# Mutating a minibinder against a Sel1 repeat protein

The target is a Sel1 repeat family protein from Gammaproteobacteria.

Target sequence: MAACRGDLETDPDNPRLQYQLARAIVYHADRHGTSYEEGMVYLAQSAAAGHTQAMFVYGLMLSRESRACEAAPWKRRAAEAGHKSARLAYVDNAVGGRWSDCGVVLDADLMAGFLDAAADQVSGYYENMLLGALRRELAGLTSP

Starting binder: MDDSFDELDEIIEMIKMALRIIKQLLKKIKKGGHSSPSPKKKLKEALKELVELAKEYKELKKL

Here is the predicted structure of the unmutated complex.
């Protein structure tokens, strides 16, 4: 943590350094049972600055805090930026009903596009099975 | 380093998605859903996937 803080002090707007510090803070907090609130601040800054992994991880942390509605736009932004796991998770969360009370518009064409793009990124049997399951669930949502 | 954390996050999310799919398949099986043998076969496949993801998670924790 100290080295990450020093690096950020010399380059305070660098989203990669913000992300690295945020991960160090959250990891330390989880190991020691302390607050990760400072880590959330750096995650939000890094995500807002366009760091794709920070968008995804910030979305995960918001979901962990039971703030699923706030997580949805960050998971979408990560998916739009090309993040494989965000593409899969966005569709999973949507078809699984996680955002049903959030006012999130479920765009079937957007989600199908995420799964089609993810198809070029998944590898091996298990990721392809997950992709197929999500495609089937999405098809079930688009029936009248 | 930060790659290890990123990989752990992605594996955890894959496990969560597999668990949700397993839960859905179990509900179909319980509701007398044998209009096809497909739900039980899909459940077996999803459970196998979960086992392999859990093995990957354990290997990453060693790093």

Every structure and outcome here is computed by a prediction model, not measured in an assay.

## Round 1: binder position 13

If glutamate 13 to threonine is introduced into the binder, predicted binding stays about the same. Glu13, on the first helix, lies against target Leu60, while the shorter threonine meets target Phe56. One hydrophobic neighbor apparently substitutes for another, and the starting design stays.

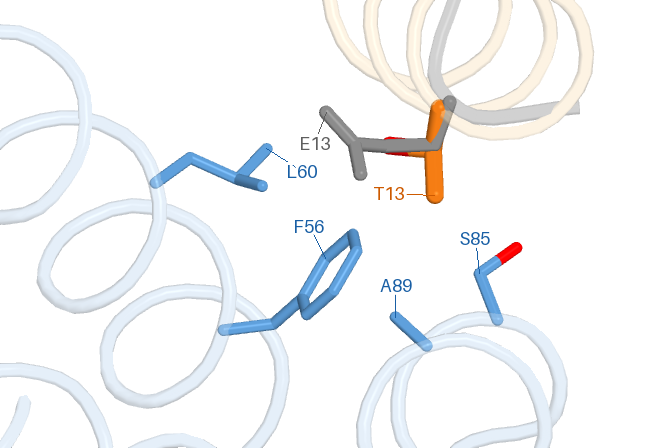
Glutamate 13 to threonine, with the old side chain gray, the new one orange, and target Phe56, Leu60, Ser85 and Ala89 blue. Dashes in these pictures mark polar contacts in a single prediction; the description keeps to bonds found in a majority of the models.

## Round 2: binder position 14

Methionine 14 to arginine seems not to matter for predicted binding. Arginine keeps this first-helix position's contact with target Glu127 and adds a salt bridge to it, while binder Glu45 gains a hydrogen bond to target Tyr125. The new ion pair may only repay the cost of taking water away from its charges. The mutation is not kept.

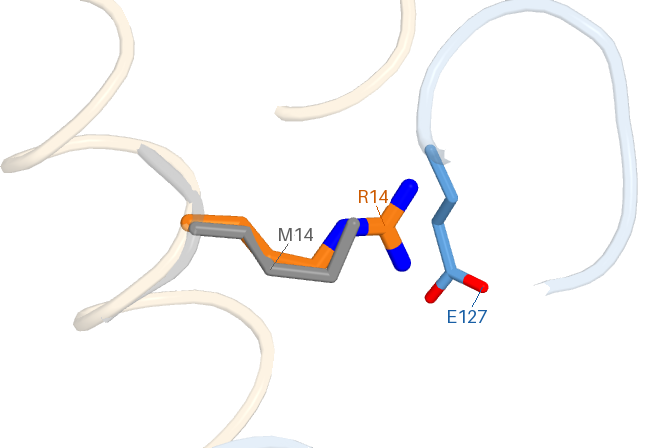
Methionine 14 to arginine beside target Glu127.

## Round 3: binder positions 5, 9, 20 and 46

Under phenylalanine 5 to tyrosine, aspartate 9 to glutamate, arginine 20 to glutamate and alanine 46 to glycine, predicted affinity moves sharply downward. The model cannot place this variant reliably, so only the old contacts offer clues.

Binder Phe5 rests on target Arg23 and Tyr27, binder Asp9 pairs with that same arginine, and binder Ala46 grazes target Met129. Binder Arg20 forms salt bridges with target Asp92 and Glu137, so a glutamate there would probably be repelled. Glycine could also loosen the second helix. No single mutation can be blamed, and all are dropped.

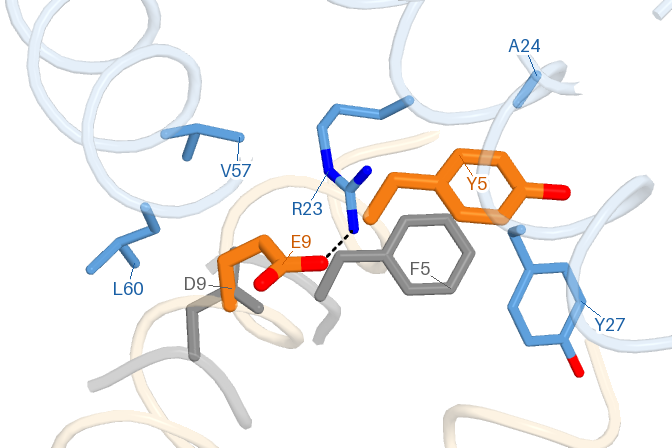
Aspartate 9 to glutamate and phenylalanine 5 to tyrosine, with target Arg23, Tyr27, Val57 and Leu60.

## Round 4: binder position 10

The model suggests that glutamate 10 to leucine leaves affinity lower than before. Glu10, on the first helix, sits against target Ser85, and the leucine variant has no dependable placement. A greasy side chain may be a poor match for this polar spot, though that contact alone does not explain the loss. Glutamate stays.

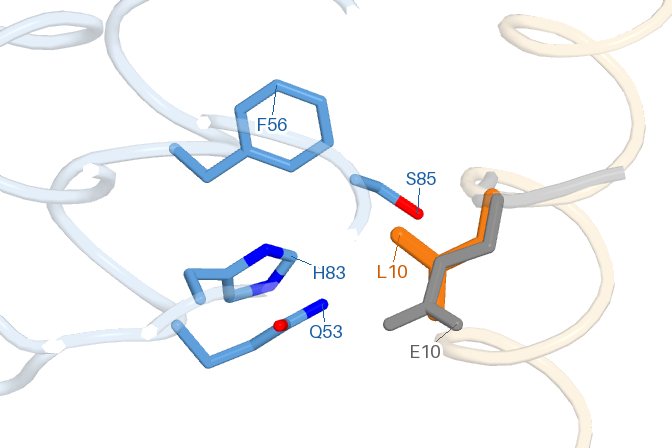
Glutamate 10 to leucine among target Gln53, Phe56, His83 and Ser85.

## Round 5: binder positions 20 and 45

If arginine 20 to valine and glutamate 45 to aspartate are introduced, binding is expected to weaken greatly. In the best design so far, Arg20 lies over target Asp92 and Gly96 and bridges to target Asp92 and Glu137, while Glu45 on the binder's second helix touches target Met129.

The variant's position is uncertain, but valine has neither the reach nor the charge for those salt bridges, which makes it the likelier culprit. Neither mutation is kept.

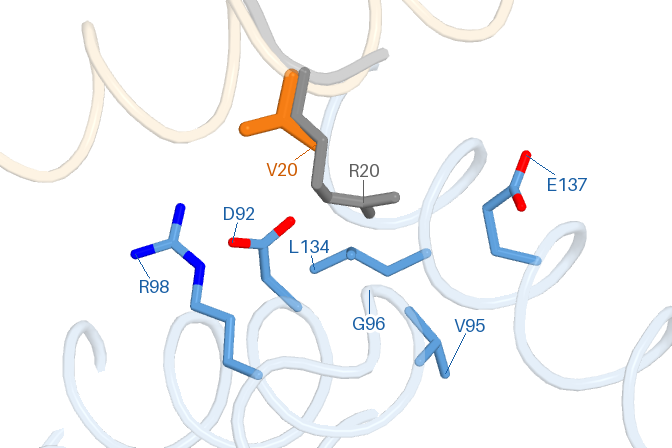
Arginine 20 to valine, with target Asp92, Val95, Gly96 and Glu137.

## Round 6: binder positions 14, 17, 20 and 49

Together, methionine 14 to arginine, methionine 17 to alanine, arginine 20 to phenylalanine and glutamate 49 to glutamine seem to hurt predicted binding badly. No trustworthy complex emerges, and the set is discarded.

Arginine at binder position 14 is neutral alone, and glutamine is similar in size to binder Glu49, which touches target Tyr126. Suspicion falls more on the others: alanine cannot fill the space binder Met17 occupies against target Leu88, Asp92 and Leu130, and phenylalanine cannot replace the charge of binder Arg20.

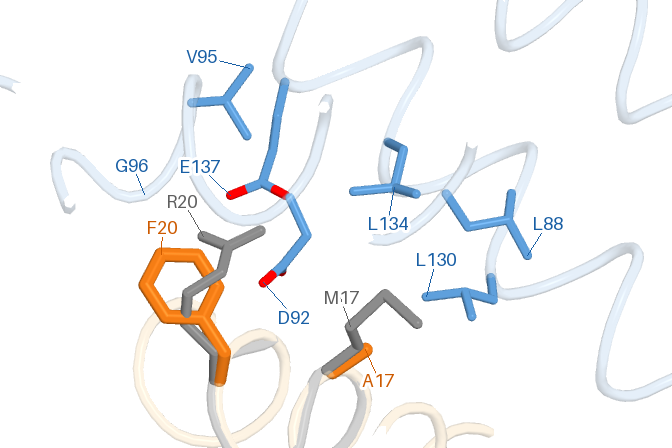
Arginine 20 to phenylalanine and methionine 17 to alanine, overlaid on the earlier design's pose, with target Leu88, Asp92, Leu130 and Glu137.

## Round 7: binder position 49

Under glutamate 49 to aspartate, computed affinity hardly moves. The shorter acid still reaches target Tyr126 from the second helix, although binder Ile21 loses contact with target Ala133. The length of the acid appears unimportant here, and the starting design remains the best design so far.

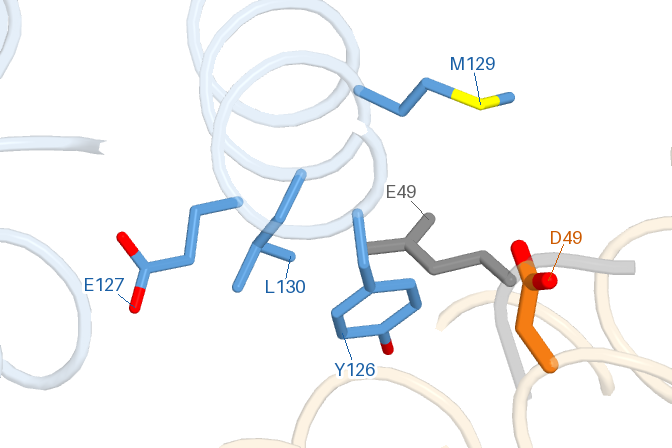
Glutamate 49 to aspartate near target Tyr126, Glu127, Met129 and Leu130.

## Round 8: binder positions 10, 17, 42 and 45

The model suggests that glutamate 10 to leucine, methionine 17 to arginine, lysine 42 to tryptophan and glutamate 45 to glutamine leave affinity far lower than before. The variant cannot be positioned with confidence and is dropped.

Replacing binder Lys42 removes a positive charge near target Arg136, which might help in isolation. However, the set includes the leucine that hurts in round 4, and it puts a charge where binder Met17 meets target Leu88 and Leu130. The effect of glutamine beside target Met129 cannot be separated out.

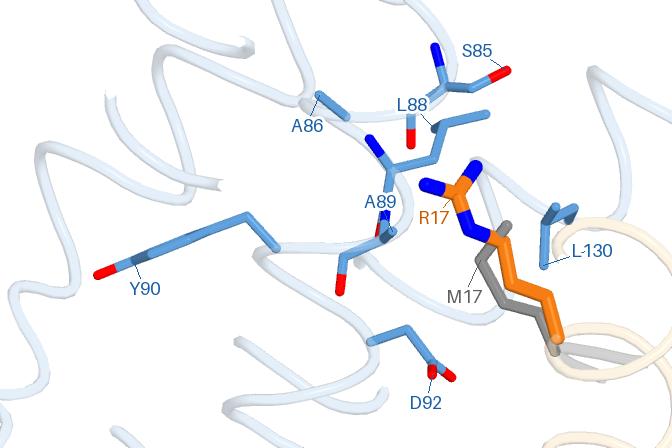
Methionine 17 to arginine, superimposed on the earlier design's pose, with target Leu88, Ala89, Asp92 and Leu130.

## Round 9: binder positions 17, 45, 46 and 48

If methionine 17 to glutamine, glutamate 45 to alanine, alanine 46 to lysine and lysine 48 to serine go in together, predicted binding weakens severely. There is no reliable bound structure, and nothing carries forward.

Binder Glu45 contacts target Met129, while binder Ala46 and Lys48 only brush target Met129 and Tyr126, respectively. A polar amide at binder position 17 may suit the target's leucines poorly, and lysine may crowd the space left by a small alanine, but neither idea is tested alone.

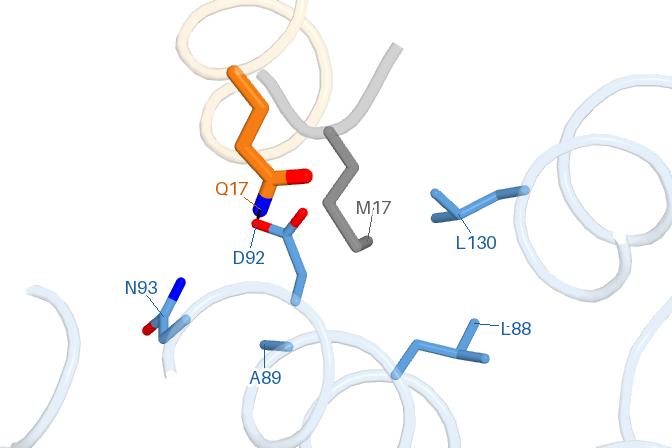
Methionine 17 to glutamine among target Leu88, Ala89, Asp92, Asn93 and Leu130.

## Round 10: binder positions 10, 13, 20 and 49

Glutamate 10 to aspartate, glutamate 13 to arginine, arginine 20 to glycine and glutamate 49 to arginine seem to do heavy damage to modelled binding. The original glutamates touch target Ser85, Leu60 and Tyr126, respectively, and their replacements cannot be placed with any certainty.

Glycine removes the salt bridges of binder Arg20 and may destabilize the helix, but the two charge reversals could matter too. The set is rejected.

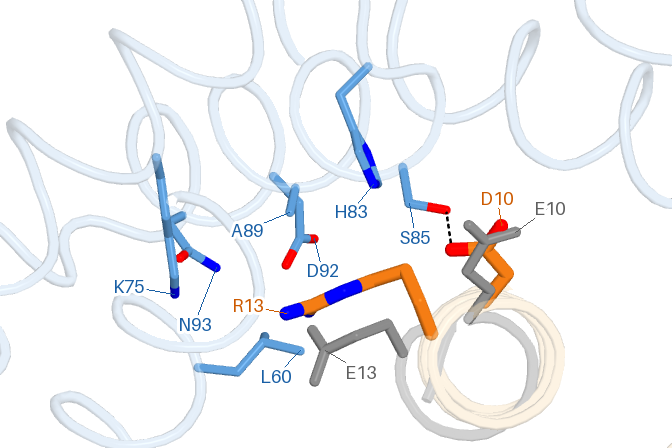
Glutamate 13 to arginine and glutamate 10 to aspartate, with target Leu60, Lys75, Ser85 and Asp92.

## Round 11: binder position 49

Under glutamate 49 to tyrosine, predicted affinity moves strongly upward. Where glutamate touches only target Tyr126, tyrosine also covers target Met129 and Leu130. An aromatic ring probably suits this largely hydrophobic patch better than either acid does, since it can bury more nonpolar surface.

Elsewhere, binder Met14 shifts from target Glu127 to Leu88, binder Met17 picks up target Ala89, and binder Glu45 gains a hydrogen bond to target Tyr125. This becomes the best design so far.

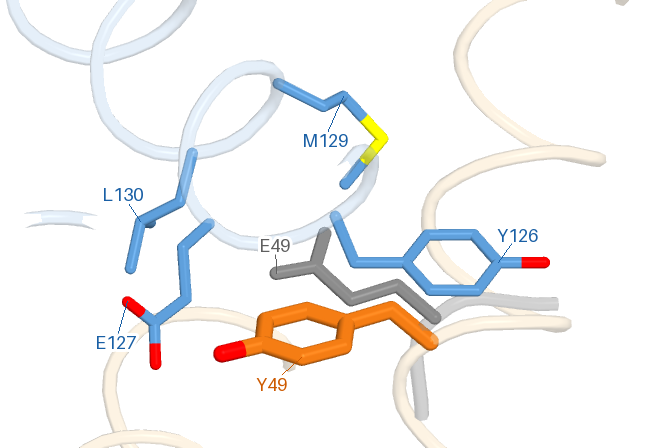
Glutamate 49 to tyrosine near target Tyr126, Glu127, Met129 and Leu130.

## Round 12: binder positions 2 and 9

The model suggests that aspartate 2 to glycine and aspartate 9 to methionine leave affinity higher than before. Binder position 2 is peripheral, skimming target Gln20 and Arg23 as aspartate and target Tyr27 as glycine. Binder position 9 gives up its salt bridge to target Arg23, keeps target Leu60 and adds target Met61.

Binder Phe5 also gains target Val57 and binder Glu13 gains target Ala89, while binder Met14 and Glu45 lose target Leu88 and Met129, respectively. Hydrophobic packing by the new methionine plausibly outweighs the lost ion pair, though neither mutation is tested alone. Both carry forward.

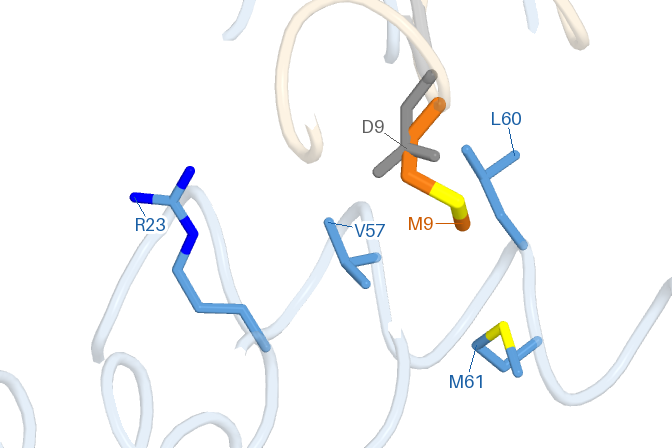
Aspartate 9 to methionine, with target Arg23, Val57, Leu60 and Met61.

## Round 13: binder position 45

If glutamate 45 to aspartate is introduced, binding is predicted to stay about the same. Aspartate preserves the hydrogen bond to target Tyr125 and also nestles against that residue. It is not kept in this round, but its neutrality supports the idea that losing binder Arg20 drives the result of round 5, albeit on a different background.

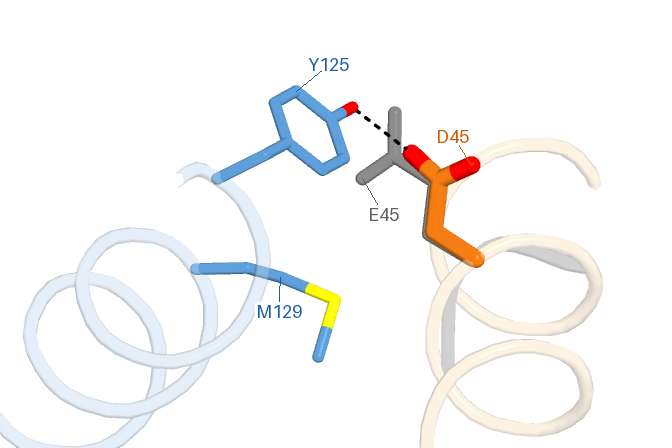
Glutamate 45 to aspartate beside target Tyr125 and Met129.

## Round 14: binder positions 5 and 13

Phenylalanine 5 to glutamate with glutamate 13 to alanine seems to hurt predicted binding. Binder Phe5 fits among target Arg23, Val26, Tyr27 and Val57. Glutamate makes a salt bridge with the arginine and keeps the tyrosine, but loses both valines. Alanine at binder position 13 trades target Leu60 and Ala89 for Phe56.

Among other shifts, binder Met9 moves from target Met61 to Val57, and binder Asp3 loses a salt bridge to target Arg23. Since threonine is tolerated at binder position 13, the missing ring is the more probable cause. Both mutations are dropped.

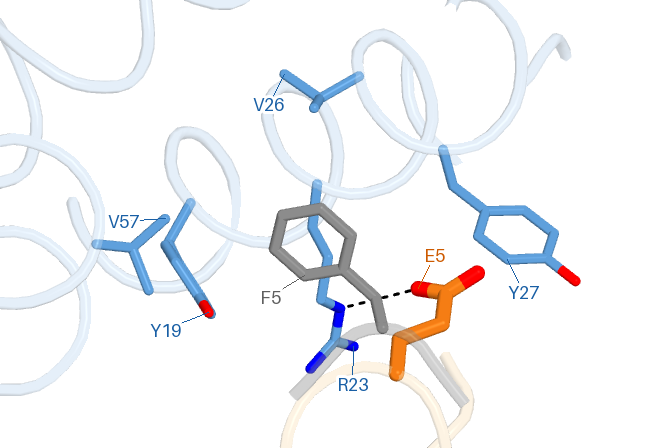
Phenylalanine 5 to glutamate among target Tyr19, Arg23, Val26, Tyr27 and Val57.

## Round 15: binder position 2

Under glycine 2 to methionine, modelled affinity is essentially unmoved. Glycine scarcely reaches target Tyr27, whereas methionine lies along target Arg23, Ala24 and Tyr27. Binder Asp6 gains contact with target Tyr19 but loses its hydrogen bond to target Gln53, and binder Asp3 no longer pairs with target Arg23. The gains and losses may cancel, and glycine stays.

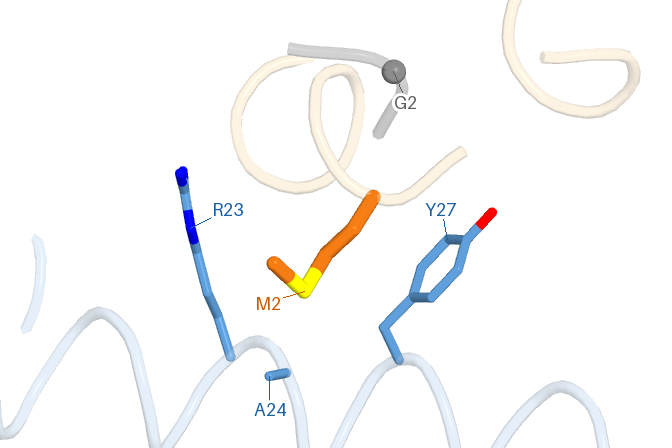
Glycine 2 to methionine, with the old binder overlaid on the new pose, beside target Arg23, Ala24 and Tyr27.

## Round 16: binder positions 4, 14, 42 and 45

The model suggests that serine 4 to valine, methionine 14 to phenylalanine, lysine 42 to histidine and glutamate 45 to aspartate leave affinity higher than before. On the first helix, glancing contacts become real packing: valine against target Tyr27, and phenylalanine against target Ser85, Leu88 and Leu130. On the second, the mostly neutral histidine stays against target Arg136 without lysine's like charge. Aspartate keeps the hydrogen bond to target Tyr125 and settles against it and target Met129.

Binder Glu13 also gains salt bridges to target Lys75 and Arg98 and a hydrogen bond to target Asn93, while binder Asp3 loses its bridge to target Arg23. Fuller packing and less repulsion may both contribute, and only the aspartate has been tried alone, with no clear effect. All four enter the best design so far.

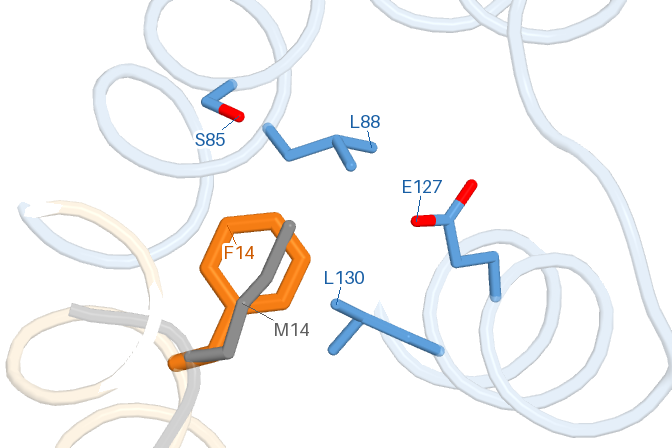
Methionine 14 to phenylalanine, with target Ser85, Leu88, Glu127 and Leu130.

## Round 17: binder positions 16 and 17

If lysine 16 to glutamate and methionine 17 to isoleucine are introduced, expected binding stays about the same. Binder Lys16 only grazes target Arg98, while glutamate forms a salt bridge with target Arg64. Isoleucine keeps target Asp92 and Leu130 and swaps target Ala89 for Leu88, suggesting that another hydrophobic residue can serve here.

Nearby changes appear to balance out: binder Ile12 gains target Leu60 and Arg64, for example, while binder Glu10 and Glu13 lose their packing against target Ser85 and Leu60, respectively. Neither mutation is kept.

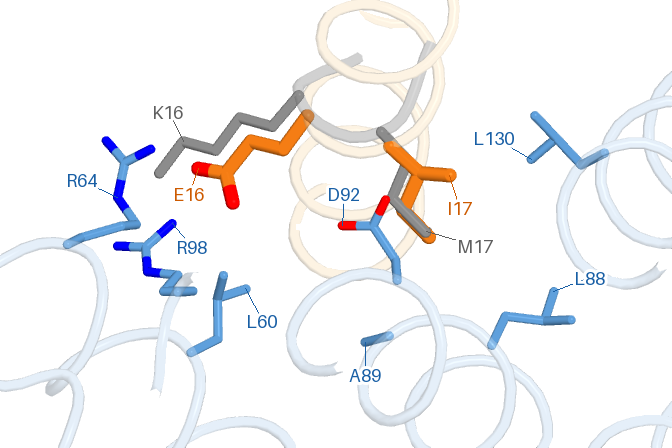
Methionine 17 to isoleucine and lysine 16 to glutamate, with target Arg64, Leu88, Asp92, Arg98 and Leu130.

## What the predictions favor

The best design overall comes from round 16 and carries the mutations of rounds 11, 12 and 16. It is predicted to bind far better than the start, with a confidently modelled interface.

Final binder: MGDVFDELMEIIEFIKMALRIIKQLLKKIKKGGHSSPSPKKHLKDALKYLVELAKEYKELKKL

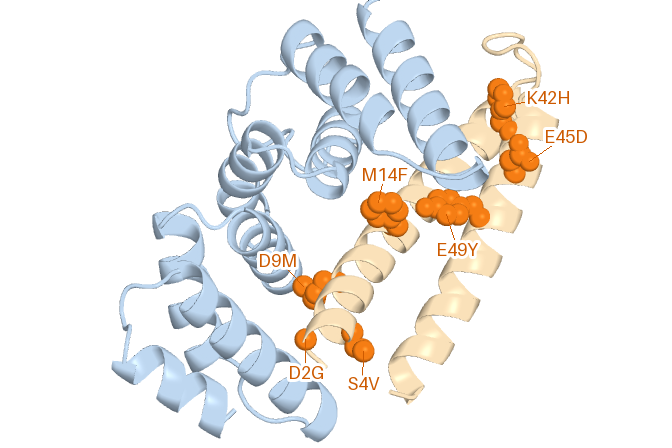
The whole final complex, with the target pale blue, the binder pale orange and the side chains that differ from the start as orange spheres.

The predictions favor substantial hydrophobic side chains on both binder helices. The clearest case is binder Tyr49 against target Tyr126, Met129 and Leu130. With less direct evidence, they favor aromatic rings at binder positions 5 and 14, methionine at 9 against target Leu60 and Met61, and methionine or isoleucine at 17 against target Leu130. Binder Val4 and His42 belong to a favorable combination, but their separate worth is unknown.

Around that packing, the predictions favor binder Arg20 between target Asp92 and Glu137, and binder Glu10 beside target Lys84 and Ser85. Either acid at binder position 45 can hydrogen-bond to target Tyr125. Binder Glu13 ends up paired with target Lys75 and Arg98, although threonine is tolerated there early on, and binder Asp6 engages target Tyr19 and Arg23 but is never varied.

Avoid leucine at binder position 10. On the evidence of combined mutations, also avoid replacing binder Arg20, putting a small, polar or charged residue at position 17, or trading the ring at position 5 for an acid. Extra salt bridges and extra contacts at the binder's tip do not reliably improve predicted binding, so the better bet is to cover the target's hydrophobic patches while keeping the arginine paired with its acids.